# A nanobody against an SCP2 domain-containing protein

The nanobody covers a mixed surface of its target, an SCP2 domain-containing protein: strands with exposed nonpolar side chains, an adjoining loop with charged residues, and one flank of a helix. All structures and binding outcomes described here are computed, and none is measured.

Target sequence: MSEMTSIEISAEVRDRLNHLRVHPRETYSDLLSRLASRVQTEQPSWRVPLIYVRIQGTIRELERPIEISIEMDGEEYILYNHEYRLLAAAPDLSQGLKDIVDEFEENWDDFVLQDESTLLAGALELKEKLLSLLPGEA

Starting nanobody: QLQLVESGGGLVQAGGSLRLSCTASGSVLVMGWFRQGPGKEREFVAYIGNLYGNPYYADSVKGRFTISRDNAKNTLYLQMNSLKSEDTAVYYCAASTTPEPYIFNVWGKGTRVTVSS

In silico complex, binder last:
């Protein structure tokens, strides 16, 4: 059977813990167990669909979205999609998404608009993937 | 002011079905659904594009949920079938009024869906 123990904490610490309760009947043991589990959890991450991009200064709606992964690293958002070689870090999501769109436009310029004879095999694959997102540009 | 009003949330048994609706009070481009479960981050569920009109779904709901849009009524629907306990969340309607990188700039207040096991 689990051994129950006690710990001594200041009134200030107790009050801060009370603000973290999710319901009145949550015991301190349950609360501390829940908080400890959150500390052991990986940083929060989620995905958002990128639907609009910019190519050659013009906004285009993608035929299908690019799923952008978002992770928190301290006070900074890390946004990425490896398939389309997109990566940005920014203090807020709005700026991060704008940076991703800037990187998409650069990839379009570097891989789609370049002569295929100057591209290596991996770059040709990226070109084909980028073109597939915007069927009218092919 | 542009508003999105959701309806159709409720309590449903696992394996059951529920249909959500969202009506926009004005012109919008892309419309979609997001959800936020207890203790989780808000996550994408589905959207319908403006130009191509294609539905797109998160992997977790593919084959179980169907999104549709009635442009004449400016209304977005989400048919949710084969519901699971992990589908329990507040479901938010979202829309884009401009083609910008942050794709959804107008949000509804949400409608709660609870799936009992």
């Amino acid at each position: 059977m689990s051994e129950m123990t006690s710990i001594e904490i200041s009134a200030e610490v107790r009050d801060r813990l009370n603000h973290l309760r999710v319901h009145p009947r949550e015991t301190y043991s349950d609360l501390l167990s829940r908080l400890a589990s959150r500390v052991q959890t990986e940083q929060p991450s989620w995905r958002v669909p990128l639907i609009y991009v910019r190519i050659q200064g013009t906004i285009r709606e993608l035929e299908r979205p690019i799923e952008i992964s978002i992770e928190m690293d301290g006070e900074e958002y890390i946004l990425y999609n490896h398939e389309y070689r997109l990566l940005a870090a920014a203090p807020d999501l709005s700026q991060g998404l704008k940076d991703i769109v800037d990187e998409f436009e650069e990839n379009w310029d570097d891989f789609v608009l370049q002569d295929e004879s100057t591209l290596l095999a991996g770059a040709l694959e990226l070109k084909e993937k980028l073109l597939s997102l915007l069927p009218g540009e092919a | 002011q542009l508003q999105l009003v959701e309806s159709g949330g409720g309590l449903v048994q696992a394996g059951g079905s529920l249909r959500l609706s969202c009506t926009a009070s004005g012109s919008v481009l892309v419309m979609g659904w997001f959800r936020q479960g207890p203790g989780k981050e808000r996550e994408f569920v589905a959207y319908i594009g403006n130009l191509y009109g294609n539905p797109y779904y998160a992997d977790s709901v593919k084959g179980r949920f169907t999104i549709s849009r009635d442009n004449a009524k400016n209304t977005l629907y989400l048919q949710m079938n084969s519901l699971k306990s992990e589908d329990t969340a507040v479901y938010y309607c979202a829309a884009s009024t401009t083609p910008e990188p942050y794709i959804f700039n107008v949000w509804g207040k949400g409608t709660r869906v609870t799936v009992s096991s």

Residues are numbered sequentially along each chain, without an antibody numbering scheme.

## CDR2 and the neighbouring framework

Asn50Tyr, in the binder's CDR2, ranks lower than the starting design. Asparagine and tyrosine both make a backbone hydrogen bond to target Glu61, so the larger ring adds no contact of its own. Small gains elsewhere do not explain the decline, and Asn50 stays.

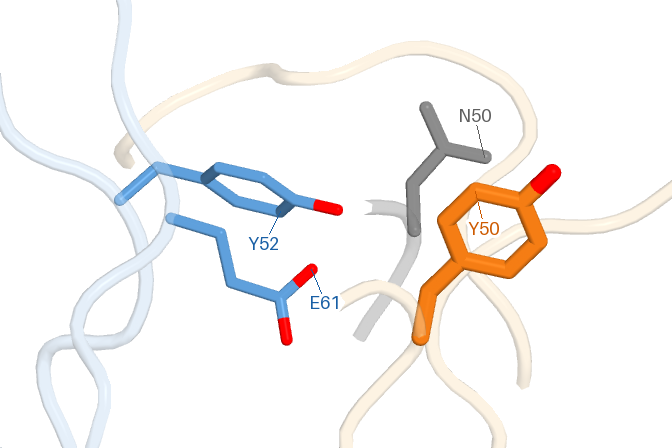
Asn50Tyr near target Tyr52 and Glu61, with the old side chain in gray, the new one in orange and target residues in blue. These views use one predicted model apiece and draw its polar contacts as dashes; a bond that most other predictions lack is treated as absent in the text.

The framework mutation Tyr47Phe leaves the nanobody far less likely to bind, by the model. Tyr47 rests against target Ile51 and Pro65, whereas the phenylalanine variant cannot be placed reliably on the target. Only the hydroxyl is removed, which suggests that it helps position the ring or its neighbours, although the contacts do not show how.

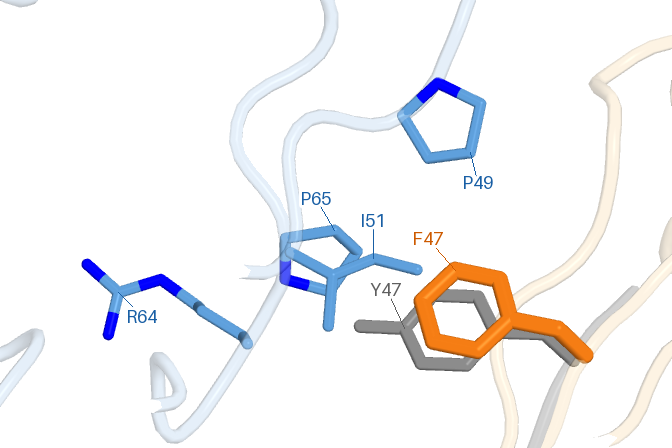
Tyr47Phe with target Pro49, Ile51, Arg64 and Pro65.

## CDR3 over the target strands

Ser96Ile, at the base of CDR3, is predicted to boost binding. Serine only grazes target Tyr52, while isoleucine lies against both Ile51 and Tyr52. A branched hydrocarbon probably covers this nonpolar patch better than a small hydroxyl group can. Binder Tyr102 also gains a hydrogen bond to target Arg54, and this variant becomes the best design so far.

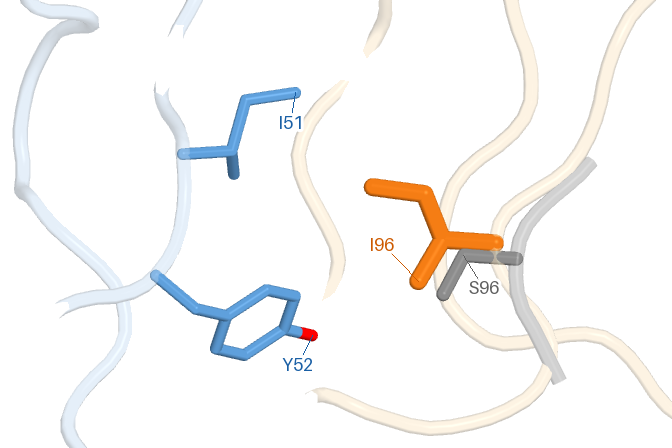
Ser96Ile beside target Ile51 and Tyr52.

Adding Pro99Arg, further along CDR3, gives a variant that ranks higher. Proline sits on target Tyr52 and Ile59, but arginine finds no lasting partner. Elsewhere, binder Leu29 reaches target Tyr52 and binder Tyr102 reaches target Val53, while some framework contacts disappear. The gain may come from this resettling, though the contacts give no clear reason. Arg99 is carried forward with Ile96.

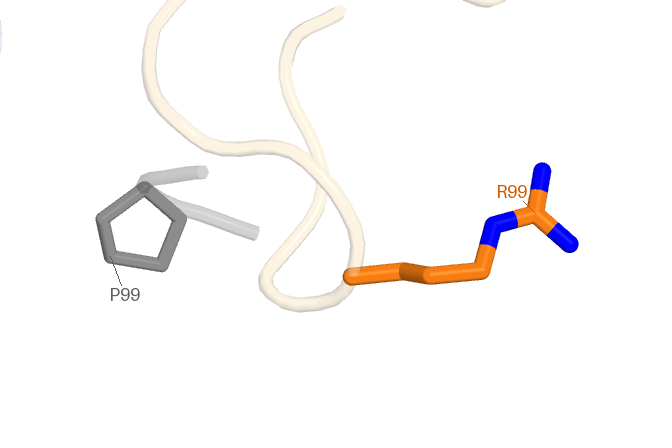
Pro99Arg, with the old binder laid onto the new pose and no target residue close enough to draw.

## The surface from target Glu61 to Pro65

Together, the binder mutations Tyr47Lys and Gly49Ala are predicted to diminish binding sharply. Beforehand, Tyr47 covers target Ile51 and Pro65, and Gly49 just brushes target Glu61. Afterwards there is no dependable binding orientation. A flexible, charged lysine seems a poor substitute for a ring on that nonpolar surface, but the alanine may share the blame. Neither is kept.

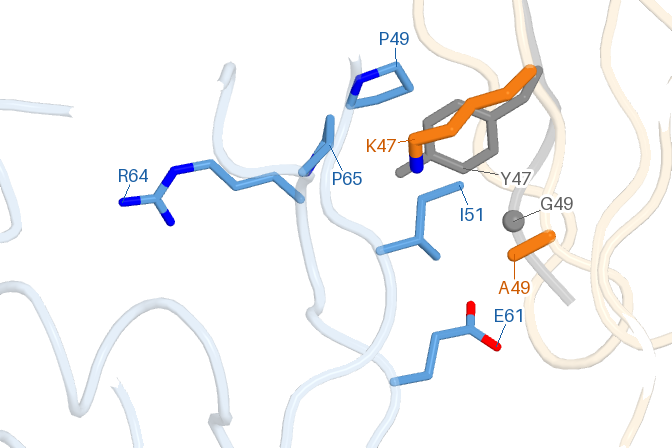
Tyr47Lys and Gly49Ala laid onto the earlier design's pose, with target Pro49, Ile51, Glu61, Arg64 and Pro65.

Leu51Thr in CDR2 ranks about level with the best design so far. Threonine keeps leucine's backbone hydrogen bond and close contact with target Glu61, and adds another hydrogen bond to it. That bond may merely replace one made with water, and Leu51 is retained.

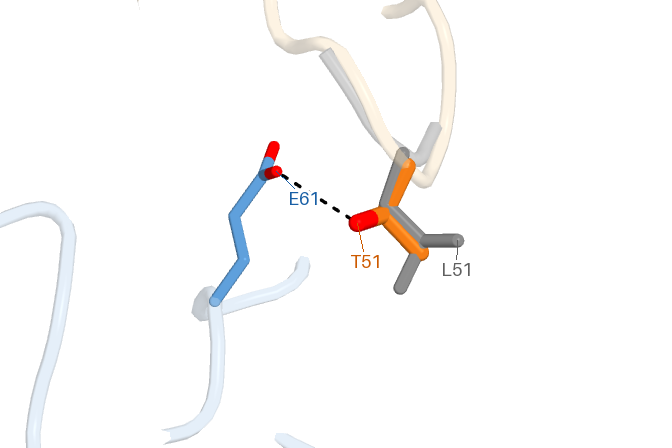
Leu51Thr next to target Glu61.

With Tyr52Gly in CDR2, the nanobody is predicted to bind far more weakly. The binder's tyrosine lies across target Leu62, Glu63 and Pro135, and glycine holds on to none of them. Binder Asn50 and Leu51 also lose their backbone hydrogen bonds to target Glu61. The ring therefore appears both to cover surface and to hold CDR2 in place, and it stays.

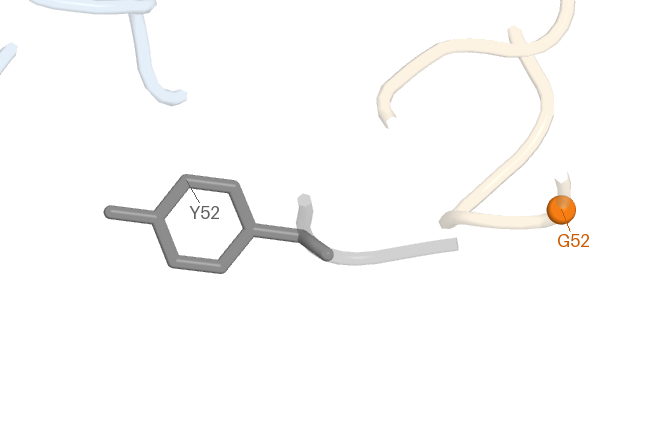
Binder Tyr52Gly, with the old binder superimposed on the new pose and no target residue near enough to show.

## The CDR loops and their supporting framework

The variant combining Asn54Ser in CDR2 with Tyr102Gly in CDR3 is far inferior by the score. Serine gives up the hydrogen bond from Asn54 to target Glu63. Tyr102 contacts target Tyr52, Val53 and Val101 and hydrogen-bonds to Arg54, whereas glycine scarcely reaches Tyr52. New contacts, including a salt bridge from binder Glu100 to target Arg54, do not compensate. Losing the ring is plausibly the larger cost, but the two effects cannot be separated, and both mutations are dropped.

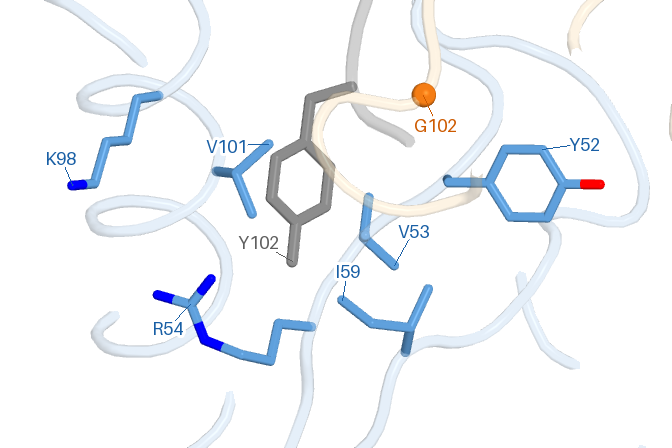
Tyr102Gly among target Tyr52, Val53, Arg54, Ile59, Lys98 and Val101.

Back in CDR2, Leu51Arg leaves predicted binding essentially unchanged. Like leucine, arginine leans on target Glu61 and bonds to it through the backbone, and no salt bridge appears despite the opposite charges. The backbone seems to matter more here than the side chain. The best design so far keeps leucine.

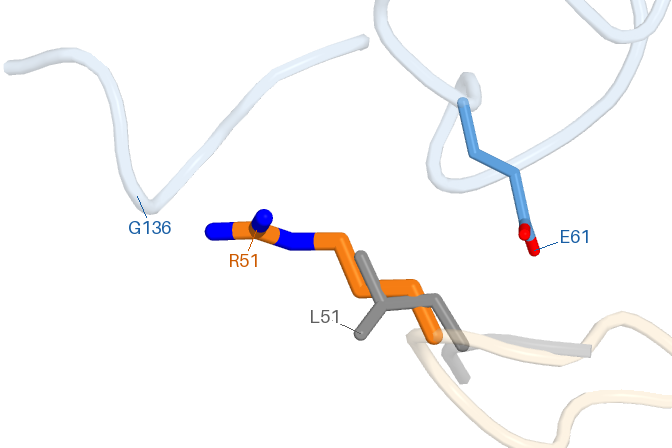
Leu51Arg with target Glu61 and Gly136.

Leu29Asp in CDR1, paired with Tyr102Asp in CDR3, ranks far lower. Leu29 lies against target Tyr52, which aspartate hardly touches. At position 102, the ring's contacts and its hydrogen bond to target Arg54 give way to glancing contact with target Ser94 and Lys98. Short, charged side chains are costly to strip of water and probably suit these largely nonpolar sites poorly. Neither mutation is tested alone, and neither is carried forward.

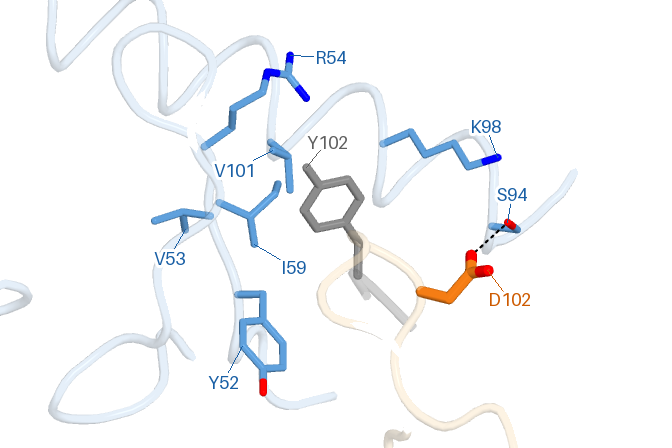
Tyr102Asp with target Tyr52, Val53, Arg54, Ile59, Ser94, Lys98 and Val101.

In the framework, Tyr47Trp is predicted to diminish binding greatly. Tyrosine's fit against target Ile51 and Pro65 is replaced by a complex too uncertain to interpret. The indole may be too bulky, but since phenylalanine also fares badly, size is unlikely to be the whole explanation.

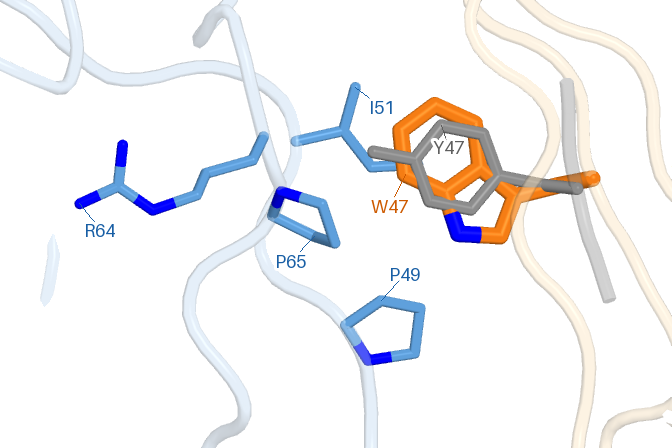
Tyr47Trp beside target Pro49, Ile51, Arg64 and Pro65.

The CDR3 variant Ile96Asn is much less likely to bind, by the model. Isoleucine covers target Ile51 and Tyr52, while the similarly sized but polar asparagine only skims Tyr52. Binder Leu29 and Tyr102 lose their hold on that target ring too. Taken with the serine result, this points to a need for nonpolar bulk, and Ile96 stays.

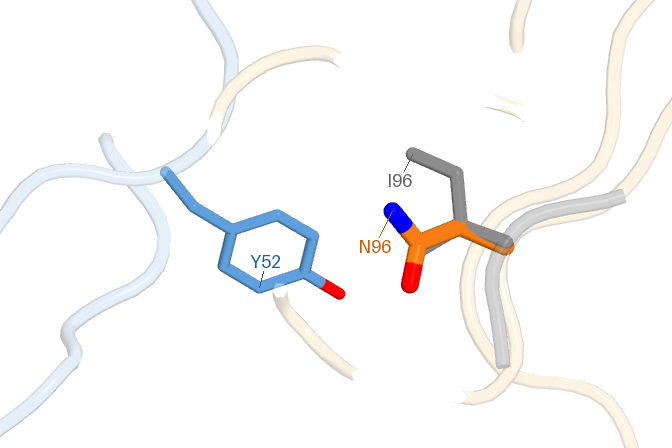
Ile96Asn near target Tyr52, with the old binder laid onto the new pose.

Tyr47Asn in the framework ranks far below the best design so far. The ring that meets target Ile51 and Pro65 is gone, and no convincing docked arrangement emerges. A polar group without the ring is evidently insufficient, as is the ring without its hydroxyl. The site seems to need tyrosine's particular combination of shape and polarity.

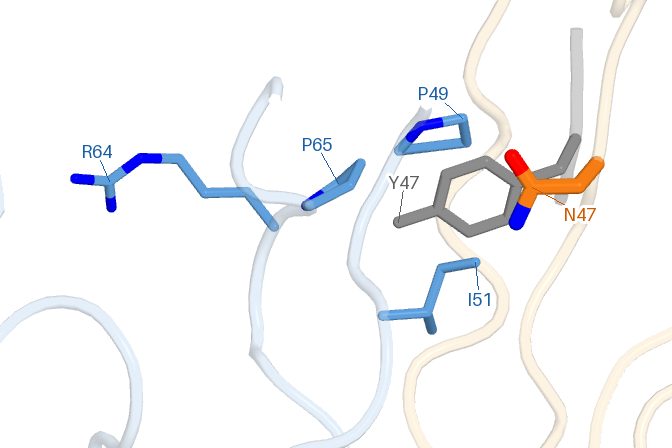
Tyr47Asn alongside target Pro49, Ile51, Arg64 and Pro65.

## CDR3 along the target helix

Arg99Pro with Ile103Met, both in CDR3, is predicted to bind more tightly. Where arginine has no stable contact, the restored proline again meets target Tyr52 and Ile59. Methionine lies on target Ser94 and Leu97, as isoleucine does, and binder Tyr102 gains contact with target Lys98. This becomes the best design so far.

It differs from the earlier, lower-ranked Ser96Ile variant only at position 103, which supports a benefit from methionine. Its flexible, unbranched chain may adapt better to the helix surface. Whether the return to proline helps is unresolved.

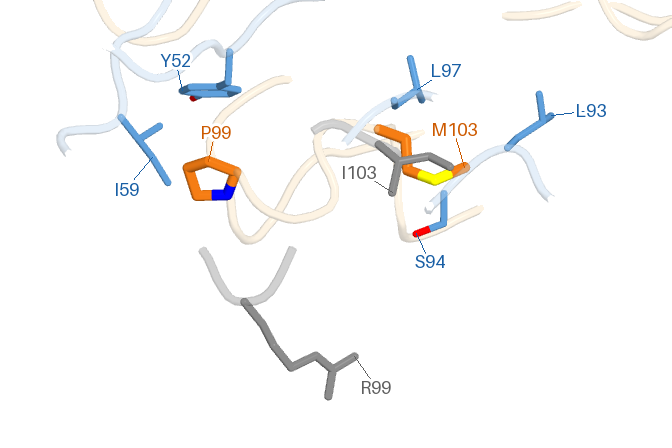
Ile103Met and Arg99Pro with target Tyr52, Ile59, Leu93, Ser94 and Leu97.

On that design, Leu51Thr plus Met103Ile is inferior by the score. Threonine again adds a hydrogen bond to target Glu61. Isoleucine keeps methionine's contact with target Leu97 but trades Ser94 for Leu50. Binder Tyr102 gains backbone hydrogen bonds to target Ile51 and Tyr52, while binder Val30 loses target Ile51 and binder Glu100 loses target Ile59. Because Leu51Thr alone is neutral in an earlier design, losing methionine is the likelier cause. Neither mutation is kept.

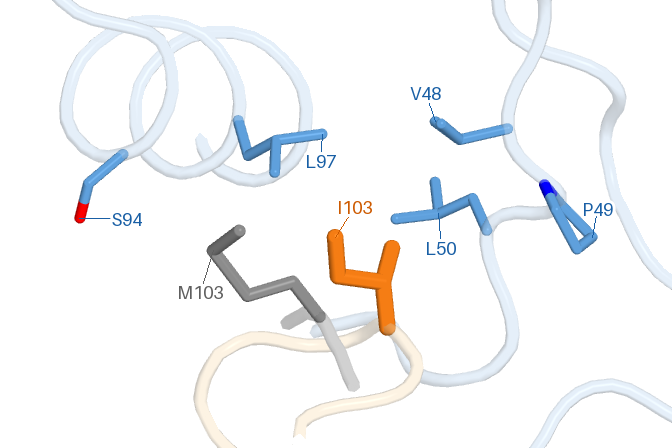
Met103Ile with target Val48, Pro49, Leu50, Ser94 and Leu97.

## The whole interface

The best design overall carries Ser96Ile and Ile103Met, with position 99 back at its original proline. It ranks far higher than the start, and its interface is predicted with confidence.

Final nanobody: QLQLVESGGGLVQAGGSLRLSCTASGSVLVMGWFRQGPGKEREFVAYIGNLYGNPYYADSVKGRFTISRDNAKNTLYLQMNSLKSEDTAVYYCAAITTPEPYMFNVWGKGTRVTVSS

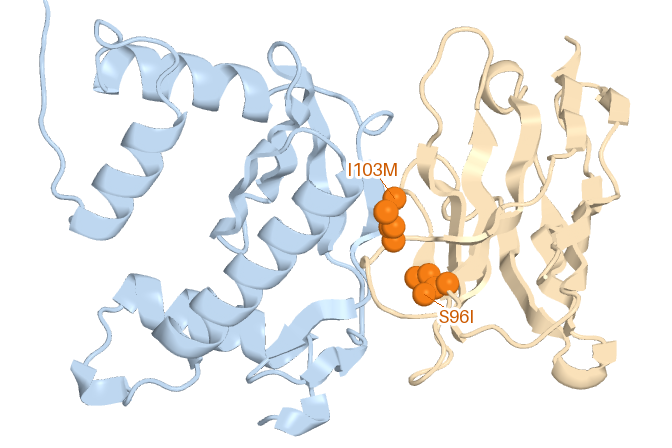
The final complex, with the target in pale blue, the binder in pale orange and side chains that differ from the start as orange spheres.

The predictions favor a binder that covers target Ile51 and Tyr52 with nonpolar side chains. Isoleucine at binder position 96 has the clearest support, with Val30 and Phe104 making untested contacts on the same patch. Against the target helix, methionine is preferred to isoleucine at binder position 103.

They also favor keeping three binder tyrosines: Tyr47 on target Ile51 and Pro65, Tyr52 on target Leu62 and Glu63, and Tyr102 between the strand and helix, where it bonds to target Arg54. The evidence for Tyr102 comes only from paired mutations. CDR2 holds target Glu61 through its backbone, with asparagine preferred to tyrosine at position 50. Binder position 51 accepts leucine, threonine or arginine, and position 99 accommodates proline or arginine.

The changes to avoid, by the model, are replacing Tyr47 even with another aromatic residue, cutting the contacting rings down to glycine, and putting short polar or acidic side chains against the target's nonpolar patch.